# Side-chain recognition at a cell division protein from Aminobacterium

The target was a cell division protein from Aminobacterium.

Target sequence: MISQEKRAIVLGKQLFVDLWSLEGFEGIVCENPSDIAGTYRELLEESIAFIIVEEQWFNELPDTYRKRFEKMQRPVWIPFPSLLLGRD

Starting binder sequence: MKKDKEKFKEIRKILKNKNISLEEAVKAGEEILKSKLSLEEKVEIAELYAERAEKYTKAAKKVLKAIKGEDAEMIDMLIRALLFFFRAKAAN

This is the structural model for those sequences.
């Protein structure tokens, strides 16, 4: 079996992903949270240890997906606030 | 080796100071990522950054708990993610 390097994925709308990609993180764009089913299989790879996800986008996911992702131990989902909002 | 251990202790002390700015925390982290640290030392540093990140994302501690028994590359990757976020917040 070939040893696989573990990685993290950035997930969210285009702008969020583009900004994190500048730091070298691999990104997957899903503009509409309701379309997550079409992206879901890419997120199941064993090499993915954690997912950096746009917080607002994550909160807009259908409840069944959001609750499932919140309970997952691998990958672990990390919601981050948007980087472009000036006020914190 | 000795130099890296002194740097680790110095940076650990800096990061335990809750009054430092995000920019100061980022500078310390950039120095620590250049250093050769043991897995245990990297986990200690990652814990300090996850604690500092708690007001932005509570999941950082959860991620660290899930990956701290794996290899150092994943710990470095989490630290890099947190530093990038802090750098972006400090610039705003």
């Amino acid at each position: 079996m070939i040893s696989q390097e573990k990685r993290a994925i950035v997930l969210g709308k285009q702008l969020f992903v583009d900004l994190w990609s500048l730091e070298g993180f691999e990104g997957i764009v899903c503009e509409n949270p309701s379309d997550i089913a079409g992206t879901y299989r890419e997120l199941l790879e064993e090499s993915i240890a954690f997912i950096i996800v746009e917080e607002q986008w994550f909160n807009e996911l259908p409840d069944t997906y959001r609750k499932r992702f919140e309970k997952m131990q691998r990958p672990v989902w990390i919601p981050f606030p948007s980087l472009l909002l000036g006020r914190d | 080796m000795k130099k890296d251990k002194e740097k680790f202790k110095e940076i650990r002390k800096i990061l335990k100071n809750k009054n430092i700015s995000l920019e100061e925390a980022v500078k310390a982290g950039e120095e620590i990522l250049k250093s050769k640290l043991s897995l245990e030392e990297k986990v200690e540093i990652a814990e300090l950054y996850a604690e500092r990140a708690e007001k932005y994302t509570k999941a950082a501690k959860k991620v660290l708990k899930a990956i701290k028994g794996e290899d150092a590359e994943m710990i470095d990757m989490l630290i890099r993610a947190l530093l990038f976020f802090f750098r972006a917040k400090a610039a705003n």

All structures and binding changes described here were computed, not measured in the laboratory.

## Helix 5 and the target's aromatic surface

The first design made two replacements in the binder's helix 5, M74D and F84L. M74 had rested against target K6, R7, A49 and F50, and F84 against target L19, W20, E23 and L83. Predicted affinity decreased sharply, and no reliable pose emerged. Putting a charge against target F50 and shrinking the ring beside target W20 could each have been costly.

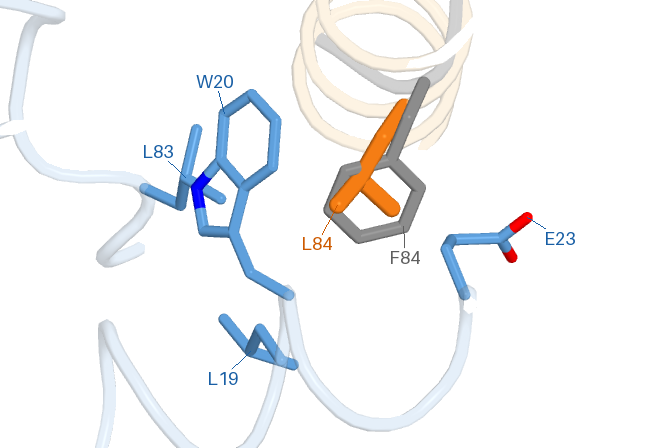
F84L beside target L19, W20, E23 and L83, with the old side chain gray, the new one orange and target residues blue. Here and below, any dashes link polar atoms that lie close in one sampled model; the text counts only contacts that most of the models share.

L78K and L82S replaced leucines that touched target F50 and F80, respectively. The pair was predicted to weaken binding greatly, leaving the binder's position uncertain. Charged or small polar side chains were probably poor substitutes for leucine against these rings.

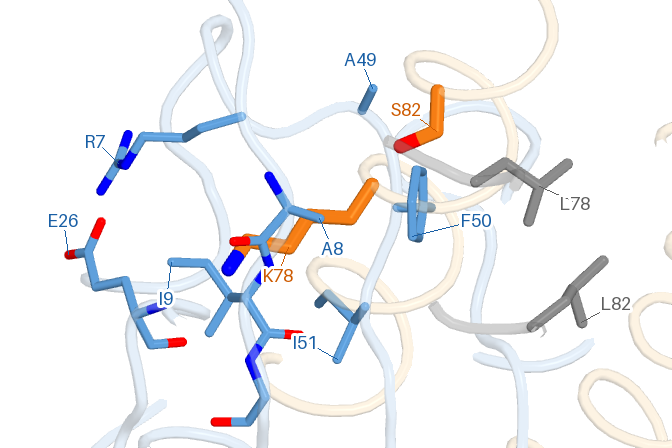
L78K and L82S, laid onto the earlier pose, near target R7, A8, A49 and F50.

Next, L78D removed the same leucine from target F50, while F85Y altered a ring lying against target W20, F80, P81 and L83. This design underperformed badly in silico and had no dependable pose. Either the carboxylate or the hydroxyl may have shed water without finding a polar partner.

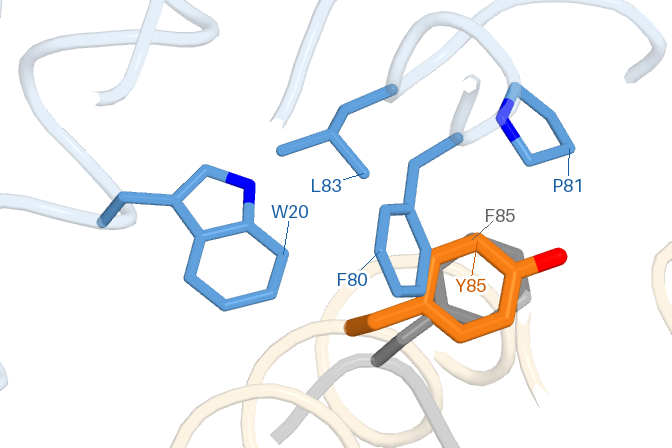
F85Y with target W20, F80, P81 and L83.

R80I and A81Y changed neighbors that both touched target F25; R80 also hydrogen-bonded to the backbone of target E23, and A81 met target W20. Predicted binding was greatly reduced, with no trustworthy placement. Isoleucine could not supply that hydrogen bond, and tyrosine was probably too large for the alanine's space.

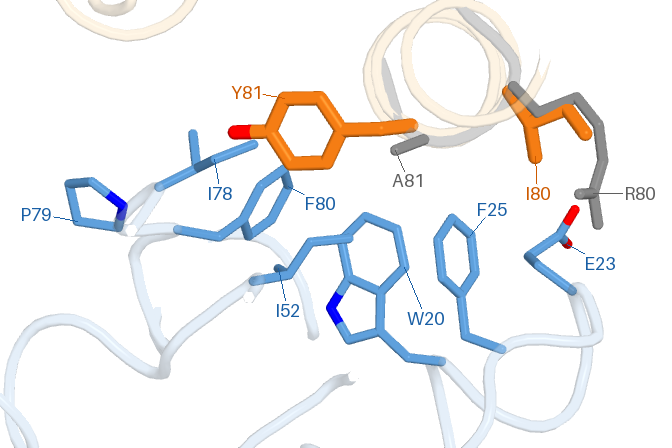
R80I and A81Y with target W20, E23, F25 and F80.

Another design combined E70S, M77Q and K89Y. Binder E70 had touched target K6 and formed a salt bridge with target R74, M77 had covered target R7, A8 and F25, and K89 had grazed target L85. Predicted affinity was essentially unchanged, so the starting binder was kept. S70 made no lasting contact, but Q77 hydrogen-bonded to the backbone of target A8, and Y89 to that of target P81. Gains and losses may have canceled.

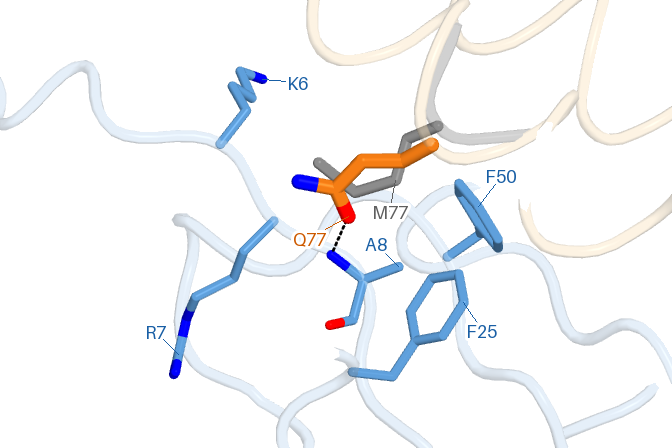
M77Q with target K6, R7, A8, F25 and F50.

## Helix 4 and the target's strands

T57H and V63I came next. In a binder loop, T57 had touched target I78 and F80 and hydrogen-bonded to the backbone of target P79; in helix 4, V63 had met target F50, V76 and I78. The design underperformed in silico, and its pose was unresolved. Both replacements added bulk, perhaps more than the strands could accommodate.

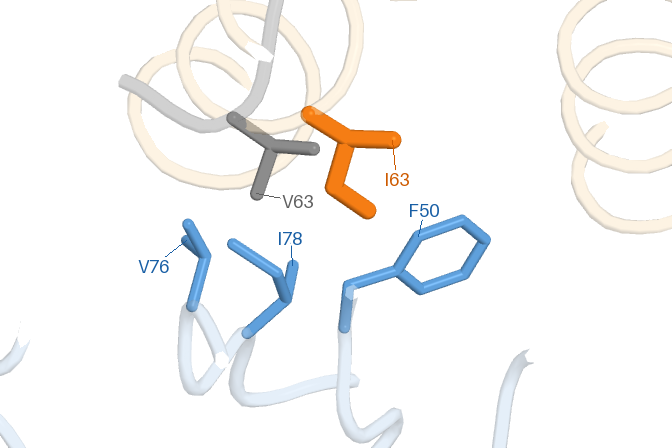
V63I with target F50, V76 and I78.

A66M enlarged a residue that only brushed target Q73 and V76, and L82A shortened the leucine on target F80. Predicted affinity fell steeply, and the model found no convincing arrangement. Crowding at 66 or a cavity at 82 could have been responsible.

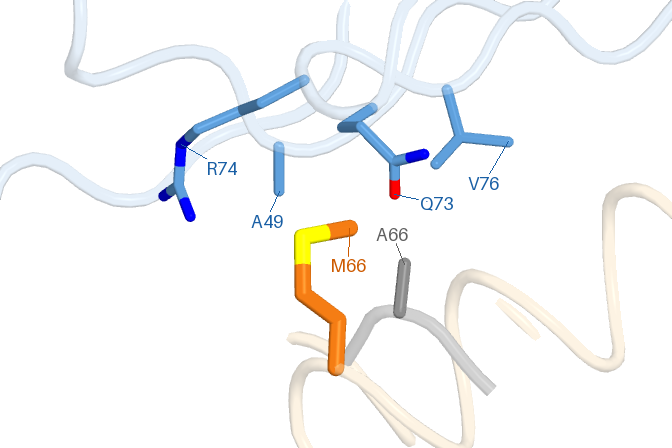
A66M with target A49, Q73, R74 and V76.

## The binder's ends and the target's tail

E6K reversed a charge in helix 1 that had no stable target contact, while N92Q lengthened the binder's last residue, which had hydrogen-bonded to the backbone of target L83. Predicted binding was improved, and this became the best design so far. Q92 bonded instead to the backbone of target L84 and lay against that residue, while binder K6 stayed clear of the target. Glutamine's reach may have helped, although an indirect effect of E6K remained possible.

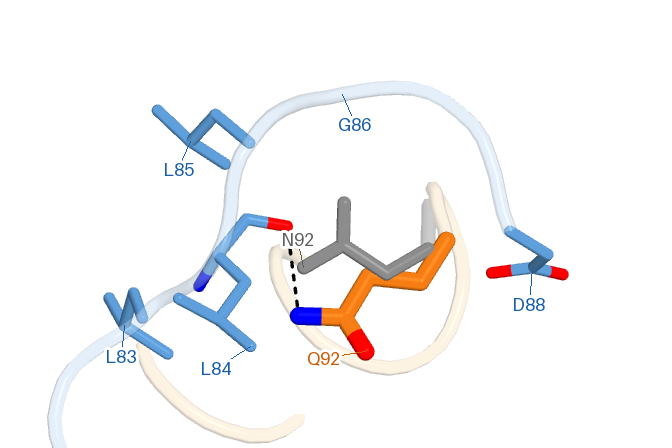
N92Q with target L83, L84, L85, G86 and D88.

On that background, L83A trimmed a binder leucine with no consistent target contact, and Q92N removed the glutamine from target L84. Together they were predicted to weaken binding severely, and no credible pose remained. The starting binder had docked with N92, so binder L83 may have supported the fold, though its contacts offered no explanation.

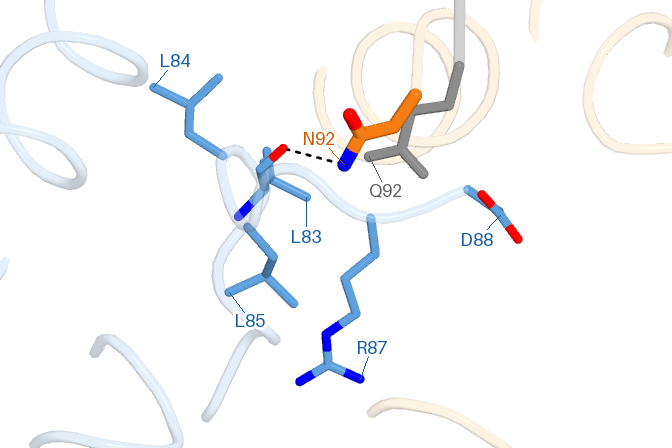
Q92N with target L83, L84, L85, R87 and D88.

## Packing across helices 4 and 5

Y56E, K62Y and L78M were introduced together. Y56 had skimmed target P81, K62 had touched target V76 and hydrogen-bonded to the backbone of target E70, and L78 now only grazed target F50. The combination outperformed the best design so far in silico and was carried forward. Y62 lay on target I78 and P79, M78 met target F50, and E56 made no lasting contact. Binder A59 and A66 gained packing as T57 lost it. A ring plausibly suited this nonpolar strand better than lysine did, but its contribution was not isolated.

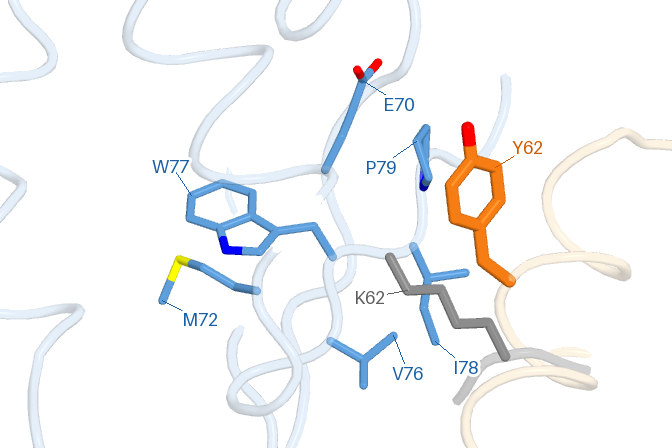
K62Y with target E70, M72, V76, W77, I78 and P79.

K58L replaced a lysine that brushed target E55, and F84M replaced the ring against target L19, W20, E23 and L83. Predicted affinity decreased markedly. L58 made only glancing contact, and M84 lost target L83. Like leucine earlier, methionine may have covered this patch less fully than phenylalanine.

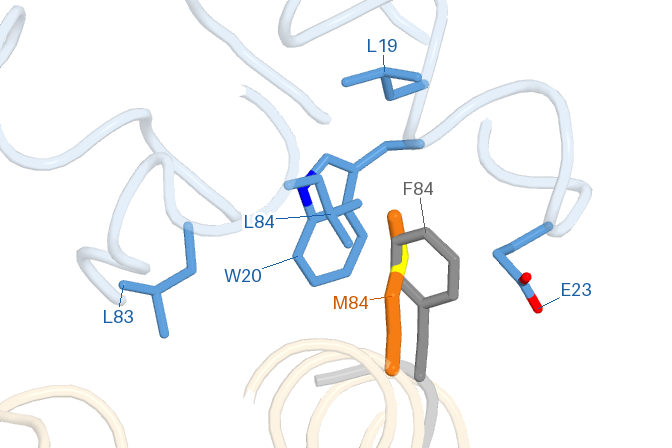
F84M with target L19, W20, E23, L83 and L84.

A66K and F85I changed residues resting on target V76 and on target F80 and P81, respectively. Predicted binding was reduced. K66 still met target V76, and I85 even added target W20 and L83, but binder E70 lost a salt bridge to target K6. Position 66 may have favored a small residue, or 85 a flat nonpolar ring; the contacts did not settle it.

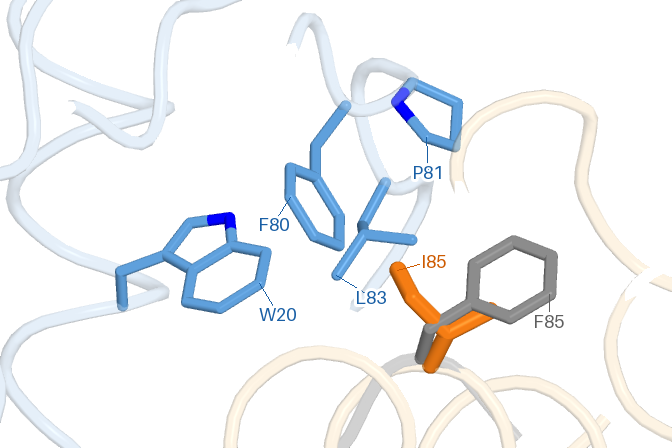
F85I with target W20, F80, P81 and L83.

The next design joined D71M, L82P and Q92N. D71 and Q92 had lightly touched target K6 and L84, respectively, while L82 had packed against target F80. It underperformed by a wide margin in silico, without a reliable pose. Proline probably disturbed helix 5 and, like serine and alanine before it, withdrew leucine's nonpolar bulk.

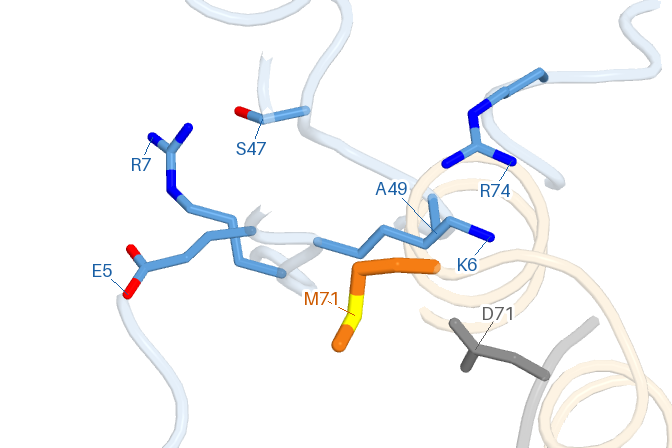
D71M, laid onto the earlier pose, near target E5, K6, R7, S47, A49 and R74.

A59S and A81V altered two alanines touching target F80, with A81 also against target W20. Predicted affinity dropped substantially. S59 hydrogen-bonded to the backbone of target P79, and V81 additionally reached target F25, F50 and I52, yet binder M77 left target F25 and binder E70 lost its salt bridge to target R74. As with tyrosine at 81, extra bulk may have wedged the surfaces apart.

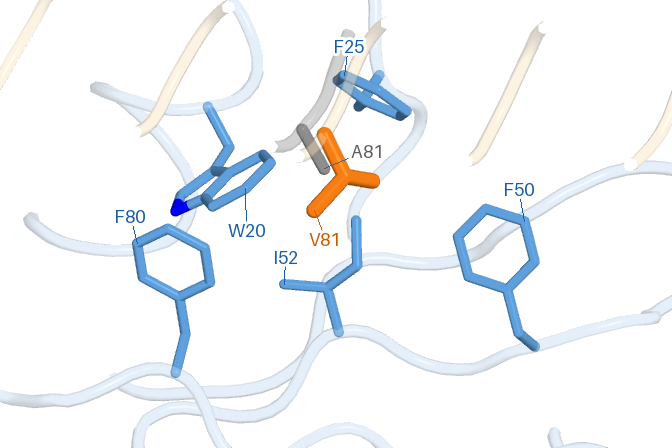
A81V with target W20, F25, F50, I52 and F80.

## Helix 4 and the target's 70–79 segment

K65R replaced a lysine hydrogen-bonded to the backbone of target E70, and M78L restored leucine against target F50. The pair was predicted to strengthen binding and became the best design so far. R65 bonded to the backbones of target E70 and M72 and lay against target Q73 and V76. L78 retained its contact, binder Y62 gained target V76, and binder R87 formed a salt bridge with target E23. Arginine's broad guanidinium group probably suited the exposed carbonyls, though M78L may have contributed.

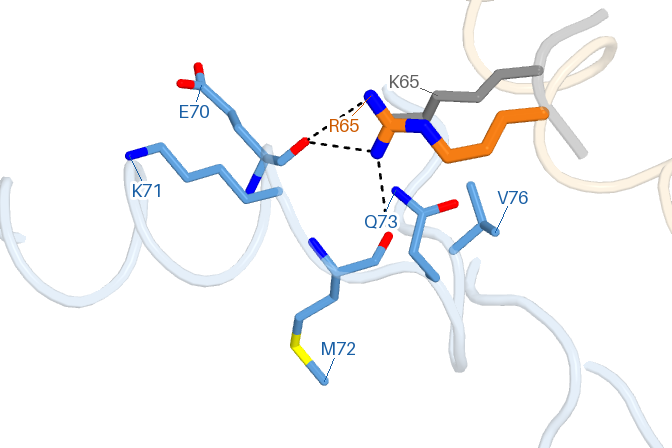
K65R with target E70, K71, M72, Q73 and V76.

Y62K and R65K then removed the ring from target V76, I78 and P79 and the arginine from the backbone of target E70 and M72. Predicted binding was sharply reduced. Neither lysine held a steady contact, and binder A59 left target F80, suggesting that the pair had anchored helix 4.

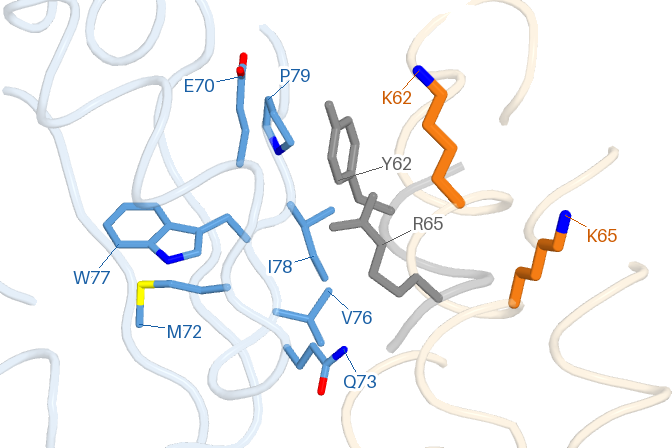
Y62K and R65K with target E70, M72, Q73, V76, I78 and P79.

The same two replacements, Y62K and R65K, were combined with D71P, at a loop residue that grazed target K6. This design also fell far short in silico. P71 packed against target K6, but K62 only skimmed target V76 and K65 found no partner. The loop contact apparently could not offset those losses.

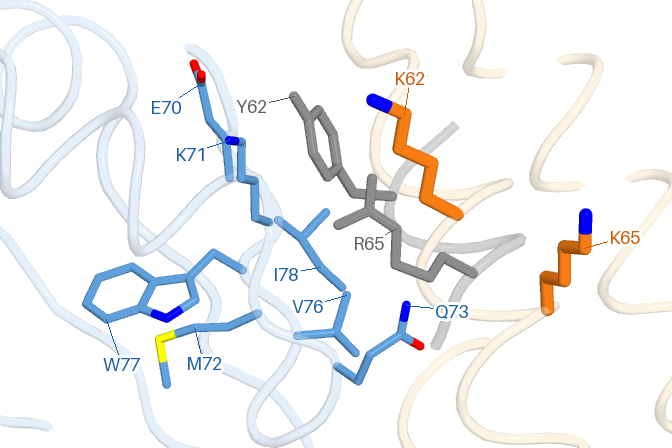
Y62K and R65K with target E70, K71, M72, Q73, V76 and I78.

Another design kept R65, pairing Y62K, at the ring on the target's strand, with K58P, at the lysine brushing target E55. Predicted affinity decreased greatly. The pose shifted and P58 made no stable contact. K62 touched target V76 and bonded to the backbone of target M72, while R65 lost its backbone hydrogen bonds. The tyrosine may have positioned the arginine, although proline could also have distorted helix 4.

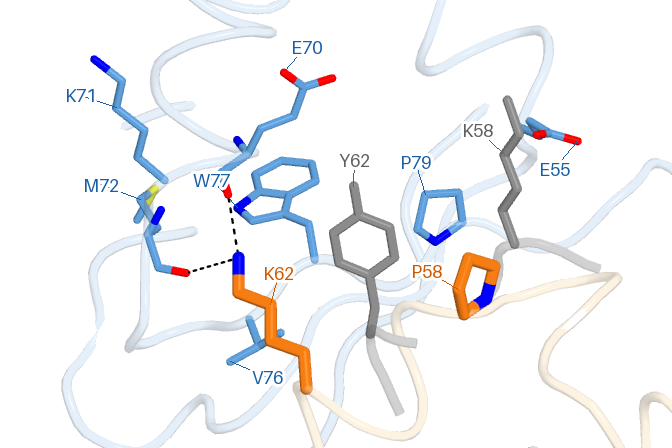
Y62K and K58P with target E55, E70, M72, V76 and P79.

Y49L and D76N, at binder positions without steady target contacts, accompanied Y62K, which again took the ring off target V76, I78 and P79. The design was predicted to weaken binding considerably. L49 and N76 stayed out of contact, K62 retained only target V76, and R65 again lost its backbone bonds. This recurrence suggested that Y62 and R65 worked together.

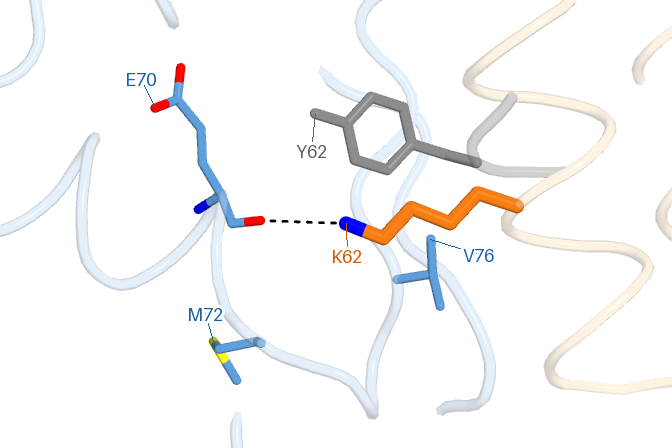
Y62K, with the old binder laid onto the new pose, beside target E70, M72 and V76.

## The assembled interface

The best design overall carried E6K, Y56E, K62Y, K65R and N92Q. Its interface was confidently modelled, and it far outperformed the starting binder in silico.

Final binder sequence: MKKDKKKFKEIRKILKNKNISLEEAVKAGEEILKSKLSLEEKVEIAELYAERAEKETKAAKYVLRAIKGEDAEMIDMLIRALLFFFRAKAAQ

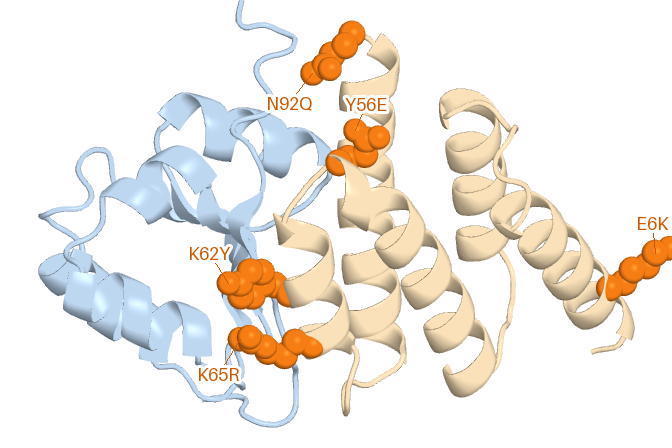
The final complex, with the target pale blue, the binder pale orange and side chains that differ from the start as orange spheres.

Because replacements came in groups, preferences at single positions remained inferences. In helix 5, the predictions favored a nonpolar face: methionine at 74 and leucine or methionine at 78 against target F50, leucine at 82 against target F80, and phenylalanines at 84 and 85 across target W20, F80 and P81. A small alanine suited position 81, between target W20 and F80.

In helix 4, they favored tyrosine at 62 on target V76, I78 and P79, arginine at 65 for the backbone of target E70 and M72, and compact residues at 59, 63 and 66. At the rim, binder E70 paired with target K6 and R74, binder R80 and R87 engaged target E23, and Q92 reached the target's tail.

The predictions argued against charges at 74 or 78, shrinking 82, enlarging 81, replacing either phenylalanine, returning 62 to lysine, or putting proline into these helices. Extra contacts alone did not ensure higher predicted affinity.